# Nanobody variants against a halobacterial cupin

The target is a Cupin type-2 domain-containing protein from Halobacteria.

Target sequence: MATTARKQPEAARAIDLDQFEGADVSQEGDEHAQLRAYFPLTPGMPNGTDAGAEESMLVCIELEPGNYLPSHRDSNEELLVATSGRVEATVGDETIPLEAGQCAVVPEMEPHGLENTGDETAHIIGFFPAAELTATFEEPLEPFGTAEITIEPAAGDEPRDE

Starting nanobody, numbered sequentially along its chain: QVQLVESGGGLVQAGGSLRLSCAASGRTDIIEVTGWFRQAPGKEREFVAAIDFIWGFRYYADSVKGRFTISRDNAKNTVYLQMNSLKPEDTAVYYCAAQEILTHVNDLEEYDYWGQGTQVTVSS

Backbone model:
């Protein structure tokens, strides 16, 4: 059922992505498998905002020179957008450069990774047309110790069912 | 100085559902992860699911993926485990546990606080 609630919105506001301190993720034994990431629009995410994207998800990724996001699969198609710096994006068997102002498509469940081959911090945004995402890596991620993580909106954490 | 109290266990027929609750009290502001482990008779205690309060990620053992969902209610300092499509092999004592510092969420030795457990019995 389509909702009419969105025809009476709260005042729109812009979310400044520079205000976020991404959290560190790495793989043990690989000094270059390191990145920072955050989910600014997913409801109830720690260190996120109250701007509640109910049907989509944005991940923001920061990669220092020489570092990479290891190969993984996502449960949904991803649109990658480089906003500053440059990376090499590996999608399946193809490796392509992705520079500021460029974008690429990662099909659902397609293995992919990113490597910062430039001289400055790279900022990449991933957009998913889904509110939930499961990411599966080939090796465990620190600090979690798991190779699979699930990102879900925290709707159950809101006081609507109290 | 954190106490964890489980509730919601019981007897249920195969294919049924149960919802476990883990209520935290005391210094709950220092907890970064809450998880569920289970121990069946004669078996080692094993990881079931966890949720972290730093990233908001959920983690599931392969044996429960698609059937169990972990969630939390910050206002009540409570974490839930919704268990659907229950099988006789899910029969176990379920323990709530918490970590002060997020690390290796599926490693029981990394958990600082433990509840007393709640029995779940799934009959065929």

None of these binders has been made or tested, so every structure and binding effect is computed rather than measured.

## The CDR2 and CDR3 contacts

What happens when the binder's CDR2 loop changes phenylalanine 53 to leucine and phenylalanine 57 to aspartate? Predicted affinity decreases sharply. Phe53 only grazes target Pro46, but Phe57 sits against the target's Phe39, Met45, Phe144, Ile149 and Ile151. The variant cannot be placed reliably, plausibly because burying a charge in this oily patch is costly.

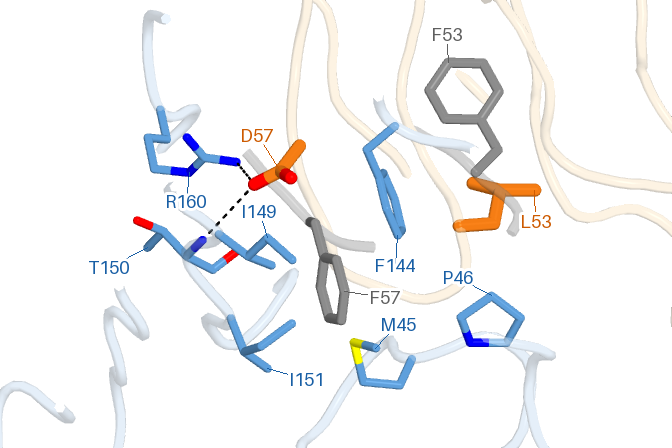
Phenylalanine 57 to aspartate and phenylalanine 53 to leucine near target Met45, Pro46 and Phe144, with old side chains gray, new ones orange and target residues blue. The close-ups each come from a single predicted structure, whose polar contacts are dashed; the description keeps to bonds found in a majority of the models.

What about arginine 58 to isoleucine in CDR2, with leucine 102 to glutamine in CDR3? The result is a large predicted loss. Ile58 keeps the backbone hydrogen bond to target Thr150 but gives up the salt bridge to target Glu152. Polar Gln102 meets target Pro143 without leucine's contact on neighbouring Phe144, and binder His104 loses its backbone bond to that proline.

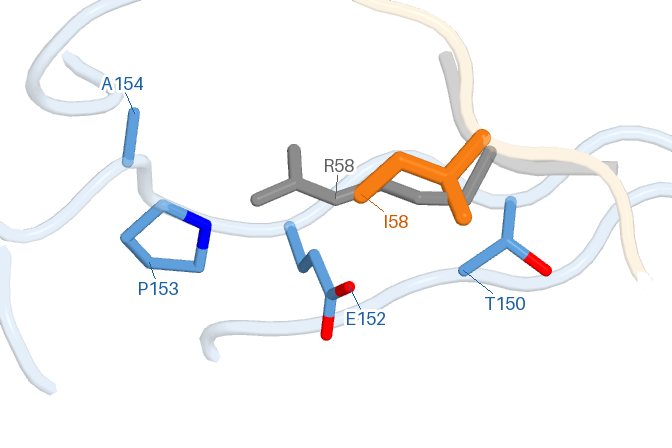
Arginine 58 to isoleucine beside target Thr150 and Glu152.

How do the same positions take arginine 58 to asparagine and leucine 102 to arginine? The modelled interface deteriorates badly. No dependable pose emerges, but Asn58 lacks the charge that pairs with target Glu152, while Arg102 brings charge to a spot facing the target's nonpolar Pro143 and Phe144.

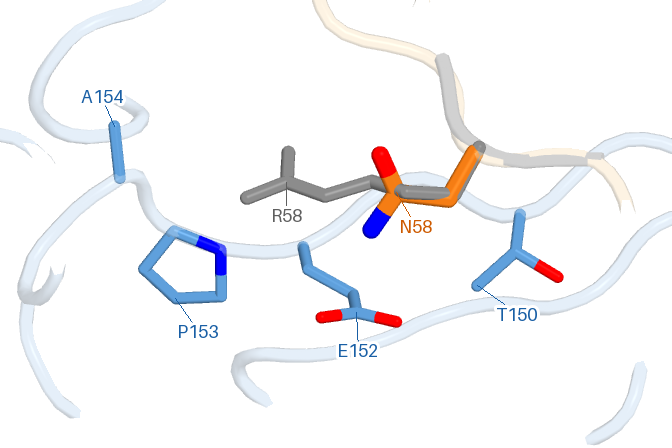
Arginine 58 to asparagine, laid onto the earlier design's pose, near target Thr150 and Glu152.

What follows from phenylalanine 57 to histidine with leucine 102 to phenylalanine? The pair is predicted to diminish binding greatly. Its placement is uncertain. Histidine may be too polar for the patch around target Phe144, and phenylalanine may be too bulky beside target Pro143.

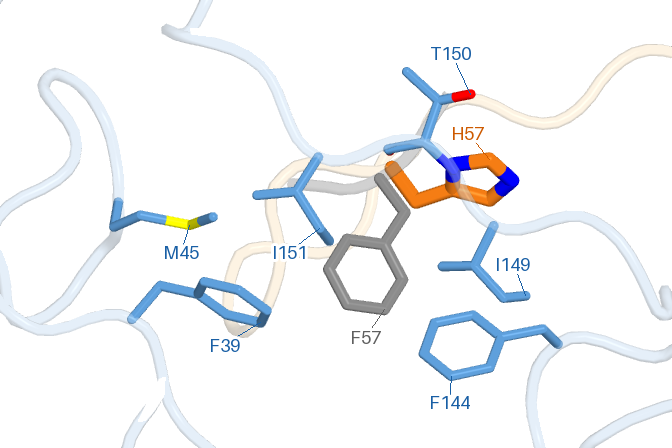
Phenylalanine 57 to histidine among target Phe39, Met45 and Phe144.

## The hydrophobic patch and its surroundings

How does aspartate 52 to threonine in CDR2 fare alongside asparagine 106 to histidine in CDR3? Predicted affinity decreases steeply. Asp52 has no stable target contact, whereas Asn106 rests on target Thr146. Crowding there or an altered CDR2 shape could be responsible, but without a trustworthy pose the cause stays open.

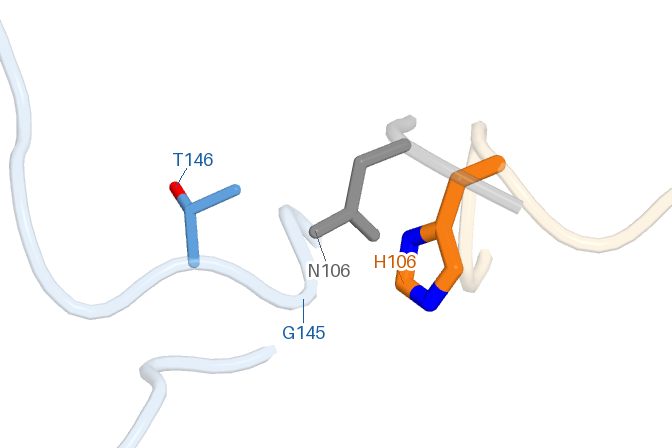
Asparagine 106 to histidine beside target Gly145 and Thr146.

What do aspartate 52 to glycine and phenylalanine 57 to leucine do? They bring a large predicted loss. Leu57 still reaches the target's Phe144, Ile149 and Ile151 but no longer its Phe39 and Met45, suggesting that it underfills the patch. Gly52 has no lasting target contact, though its flexibility might loosen the loop.

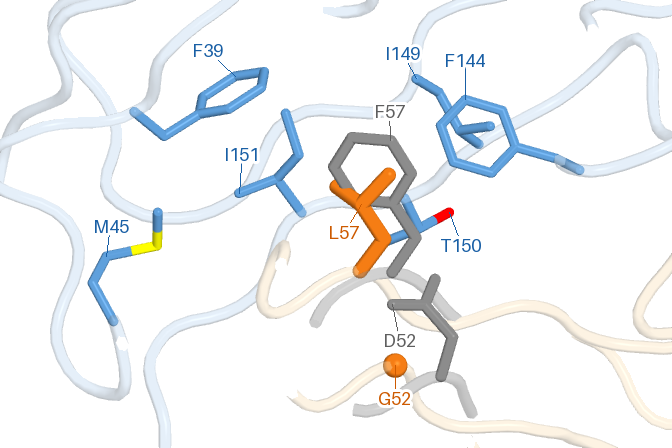
Phenylalanine 57 to leucine and aspartate 52 to glycine, with target Phe39, Met45 and Ile149.

What if tryptophan 55 to methionine in CDR2 accompanies leucine 102 to tryptophan? The modelled interface deteriorates severely. Trp55 spreads over the target's Ala23, Asp24, Val25, Ala37, Phe39 and Phe144. The variant has no reliable pose, but methionine probably cannot cover that surface, and Trp102 may overfill leucine's place.

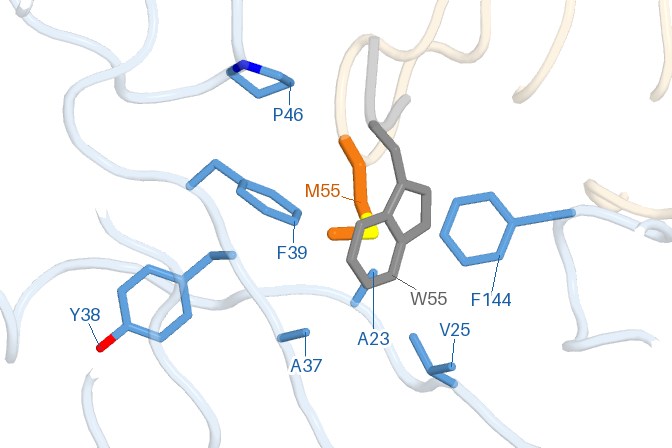
Tryptophan 55 to methionine near target Ala23, Val25 and Phe39.

How does the binder respond to phenylalanine 57 to isoleucine plus arginine 58 to glutamine? These changes are predicted to diminish binding substantially, so the starting design remains the current lead. The new contacts are uncertain, though the pair removes both the ring against target Phe144 and the charge facing target Glu152.

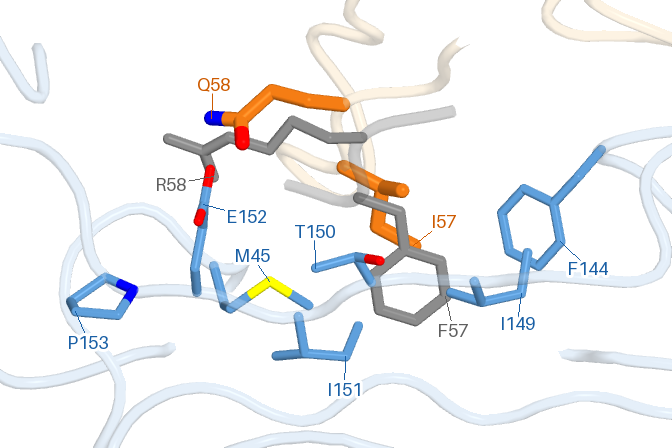
Phenylalanine 57 to isoleucine and arginine 58 to glutamine near target Phe144, Ile151 and Glu152.

## The rim and centre of the binding loops

What comes of isoleucine 54 to leucine in CDR2 and threonine 103 to isoleucine in CDR3? Predicted affinity increases, and this variant becomes the current lead. Residue 54 skims target Pro46 and Asn47 both before and after. Thr103 brushes target Pro143 and Phe144, and Ile103 only the proline. Such faint contacts do not explain the gain, and neither change can be credited alone.

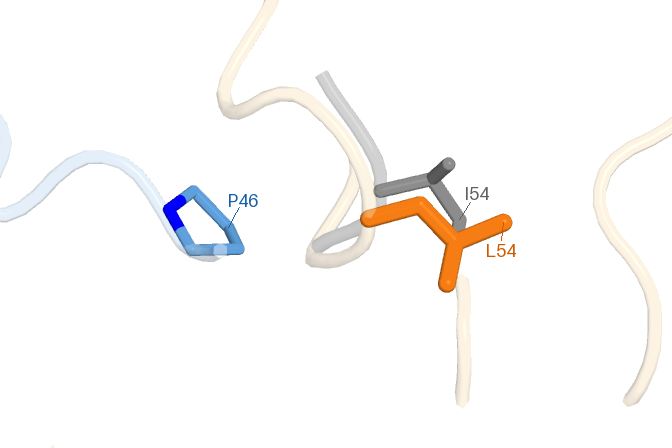
Isoleucine 54 to leucine beside target Pro46.

What is the effect of phenylalanine 57 to alanine with histidine 104 to lysine in CDR3? The predicted loss is large. Alanine's methyl group hardly reaches the hydrophobic patch, and Lys104 keeps the backbone bond to target Pro143 but loses histidine's hydrogen bond to target Glu142. The binder shifts, and its Trp55 picks up contacts with target Val25 and Ala37, apparently too little to compensate.

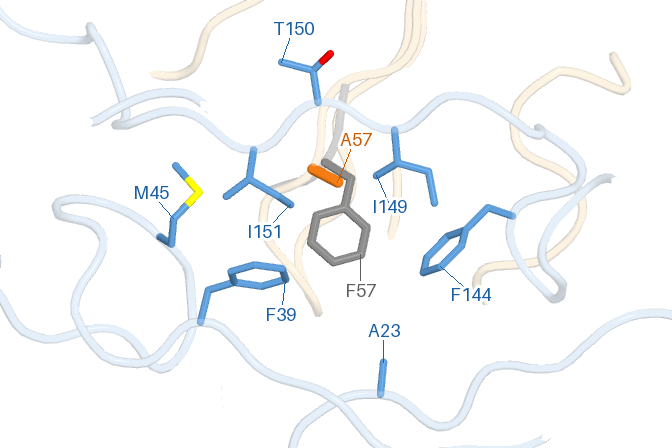
Phenylalanine 57 to alanine among target Phe39, Phe144 and Ile151.

How do threonine 34 to methionine in CDR1 and arginine 58 to lysine work together? They are predicted to boost binding, and both join Leu54 and Ile103 in the current lead. Lys58 preserves the salt bridge to target Glu152 and the backbone bond to target Thr150, and now also lies against that threonine. Binder Phe57 additionally reaches target Ala23. This closer fit may be the reason, although Met34, with no stable target contact, could help indirectly.

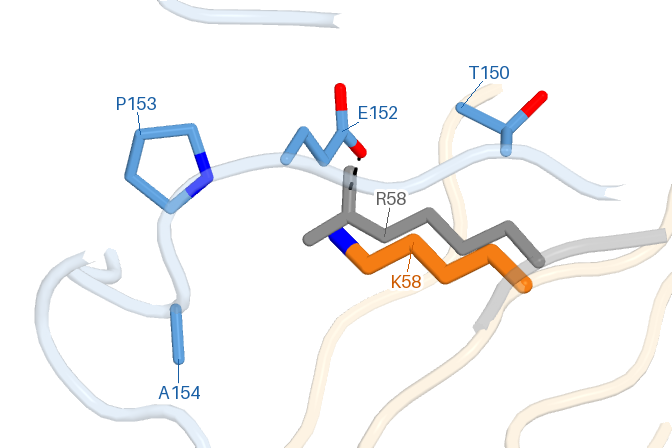
Arginine 58 to lysine beside target Thr150 and Glu152.

What about two CDR3 changes, histidine 104 to arginine and glutamate 110 to tyrosine? Predicted affinity decreases sharply. His104 hydrogen bonds to target Glu142 and lies on target Gly145, while Glu110 has no steady partner on the target. Arginine might seem suited to a glutamate, yet the variant finds no convincing pose, perhaps because histidine's compact shape matters more than charge.

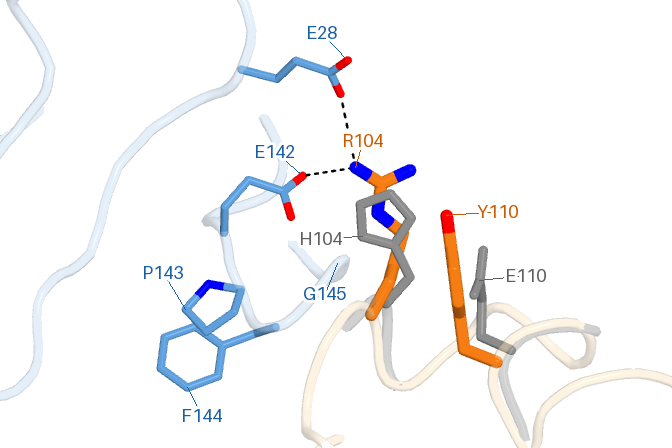
Histidine 104 to arginine and glutamate 110 to tyrosine, with target Glu142, Pro143 and Gly145.

## The surface around target Ala23

What happens when tryptophan 55 to phenylalanine is paired with glutamate 110 to tyrosine? The modelled interface deteriorates. In the current lead, Trp55 rests on target Gly22 and Ala23, whereas Phe55 meets target Ala23, Val25 and Phe144. Binder Phe57 loses its Ala23 contact, so the smaller ring may seat the loop differently. Tyr110 has no stable target contact, and new contacts from the binder's Arg19 and Tyr80 to target Pro159 do not make up the difference.

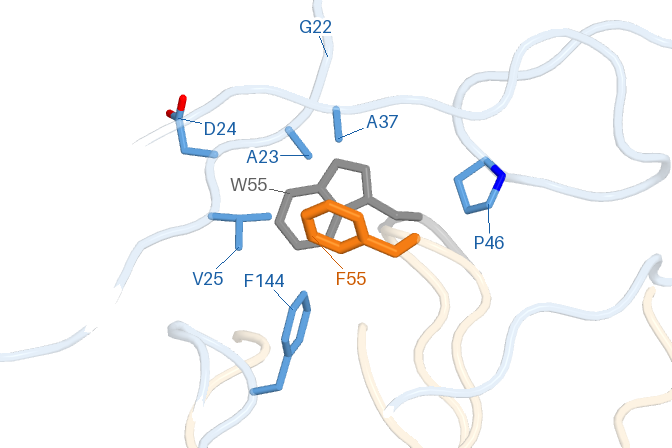
Tryptophan 55 to phenylalanine near target Gly22, Ala23, Val25 and Phe144.

How does tryptophan 55 to lysine fare with valine 105 to leucine in CDR3? A large predicted loss follows. The variant cannot be positioned with confidence, but charged lysine is probably a poor substitute for a broad ring. Val105 bonds to target Phe144 through its backbone, which a larger side chain could disturb indirectly.

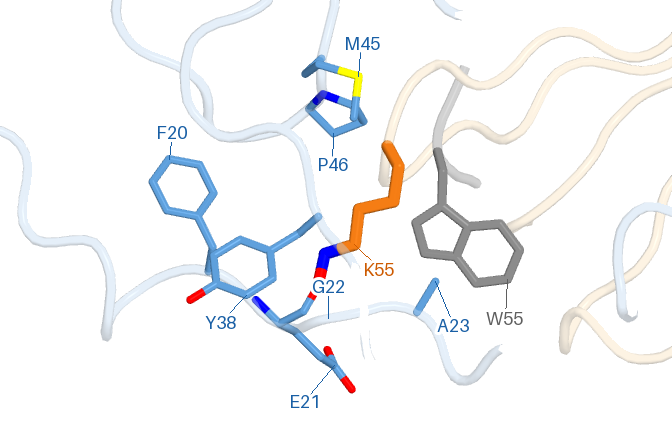
Tryptophan 55 to lysine near target Gly22, Ala23 and Tyr38.

What results from leucine 54 to glutamine with phenylalanine 57 to leucine? Predicted affinity decreases. Gln54 grazes target Pro46 just as leucine does. Leu57 holds on to the target's Phe39, Phe144, Ile149 and Ile151 but lets go of its Ala23 and Met45, again suggesting an underfilled patch. Binder Trp55 meanwhile trades target Gly22 for Val25, Ala37 and Phe39.

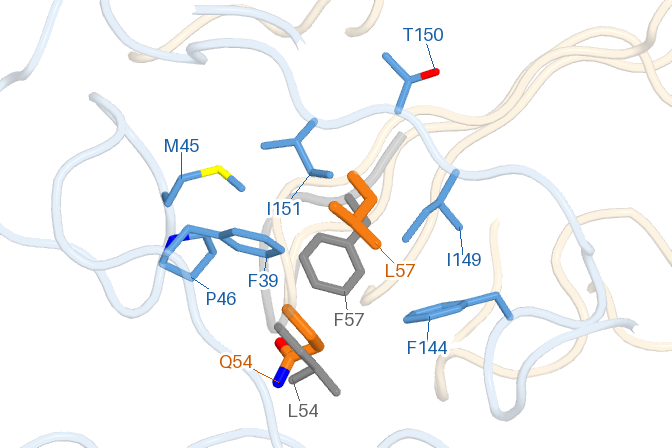
Phenylalanine 57 to leucine and leucine 54 to glutamine near target Met45, Pro46 and Phe144.

## The target strand around Thr150

What do lysine 58 to leucine and asparagine 106 to valine bring? They are predicted to diminish binding. Leu58 retains the backbone bond and the packing against target Thr150 and Glu152, but cannot form the salt bridge. Val106 only brushes target Thr146, where asparagine sits closely. Either loss could matter, as could the rearrangement nearby: binder Trp55 again swaps partners, Phe57 leaves target Ala23, and Tyr59 leaves target Ile149.

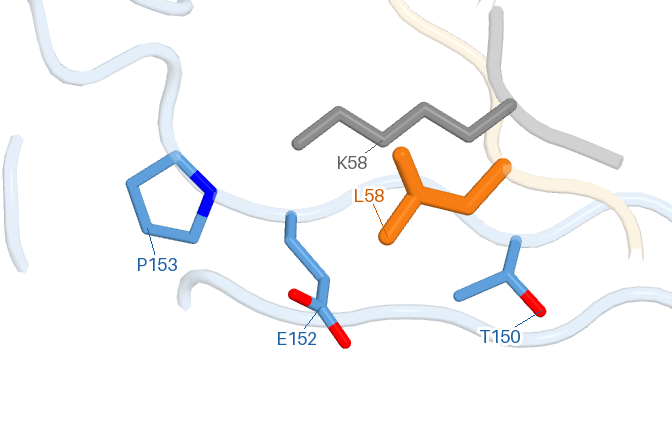
Lysine 58 to leucine beside target Thr150, Glu152 and Pro153.

How does CDR2 take lysine 58 to tyrosine together with tyrosine 59 to serine? The modelled interface deteriorates greatly. Tyr58 keeps the backbone bond and packing but forfeits the salt bridge to target Glu152. Tyr59 covers the target's Phe144, Thr146 and Ile149, a surface that the short serine scarcely reaches. The missing charge and the missing ring probably both contribute.

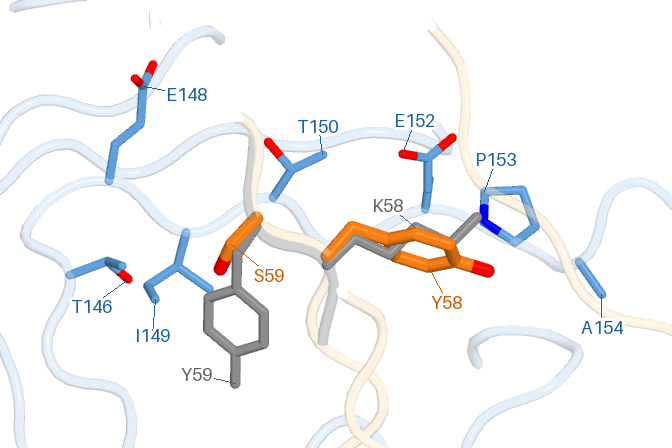
Lysine 58 to tyrosine and tyrosine 59 to serine near target Thr146, Ile149 and Glu152.

## The whole interface

The best design carries threonine 34 to methionine, isoleucine 54 to leucine, arginine 58 to lysine and threonine 103 to isoleucine. It shows a large predicted gain over the starting nanobody, and its interface is modelled with confidence.

Final sequence: QVQLVESGGGLVQAGGSLRLSCAASGRTDIIEVMGWFRQAPGKEREFVAAIDFLWGFKYYADSVKGRFTISRDNAKNTVYLQMNSLKPEDTAVYYCAAQEILIHVNDLEEYDYWGQGTQVTVSS

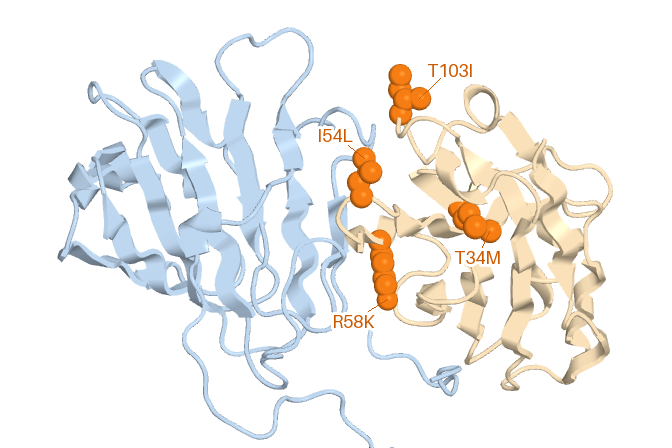
The final complex, with the target pale blue, the binder pale orange and side chains that differ from the start as orange spheres.

What does this target want from a binder? Because the changes come in pairs, preferences at single positions are inferences. The predictions favor large aromatic side chains in CDR2: Trp55 by target Gly22 and Ala23, Phe57 in the hydrophobic patch around target Phe39, Met45 and Phe144, and Tyr59 over target Phe144, Thr146 and Ile149. At binder position 58 they favor a positive charge facing target Glu152, with the backbone bonded to target Thr150.

In CDR3, they favor nonpolar Leu102 on target Pro143 and Phe144, His104 hydrogen bonded to target Glu142, and small, polar Asn106 against target Thr146. Backbone bonds from binder His104 and Val105 fasten this same target loop.

The predictions argue against shrinking the CDR2 aromatics, making them polar or charged, neutralizing position 58, or putting long basic side chains at 104. The room for variation appears to lie at binder positions 34, 54 and 103, which touch the target lightly or not at all and accept hydrophobic replacements.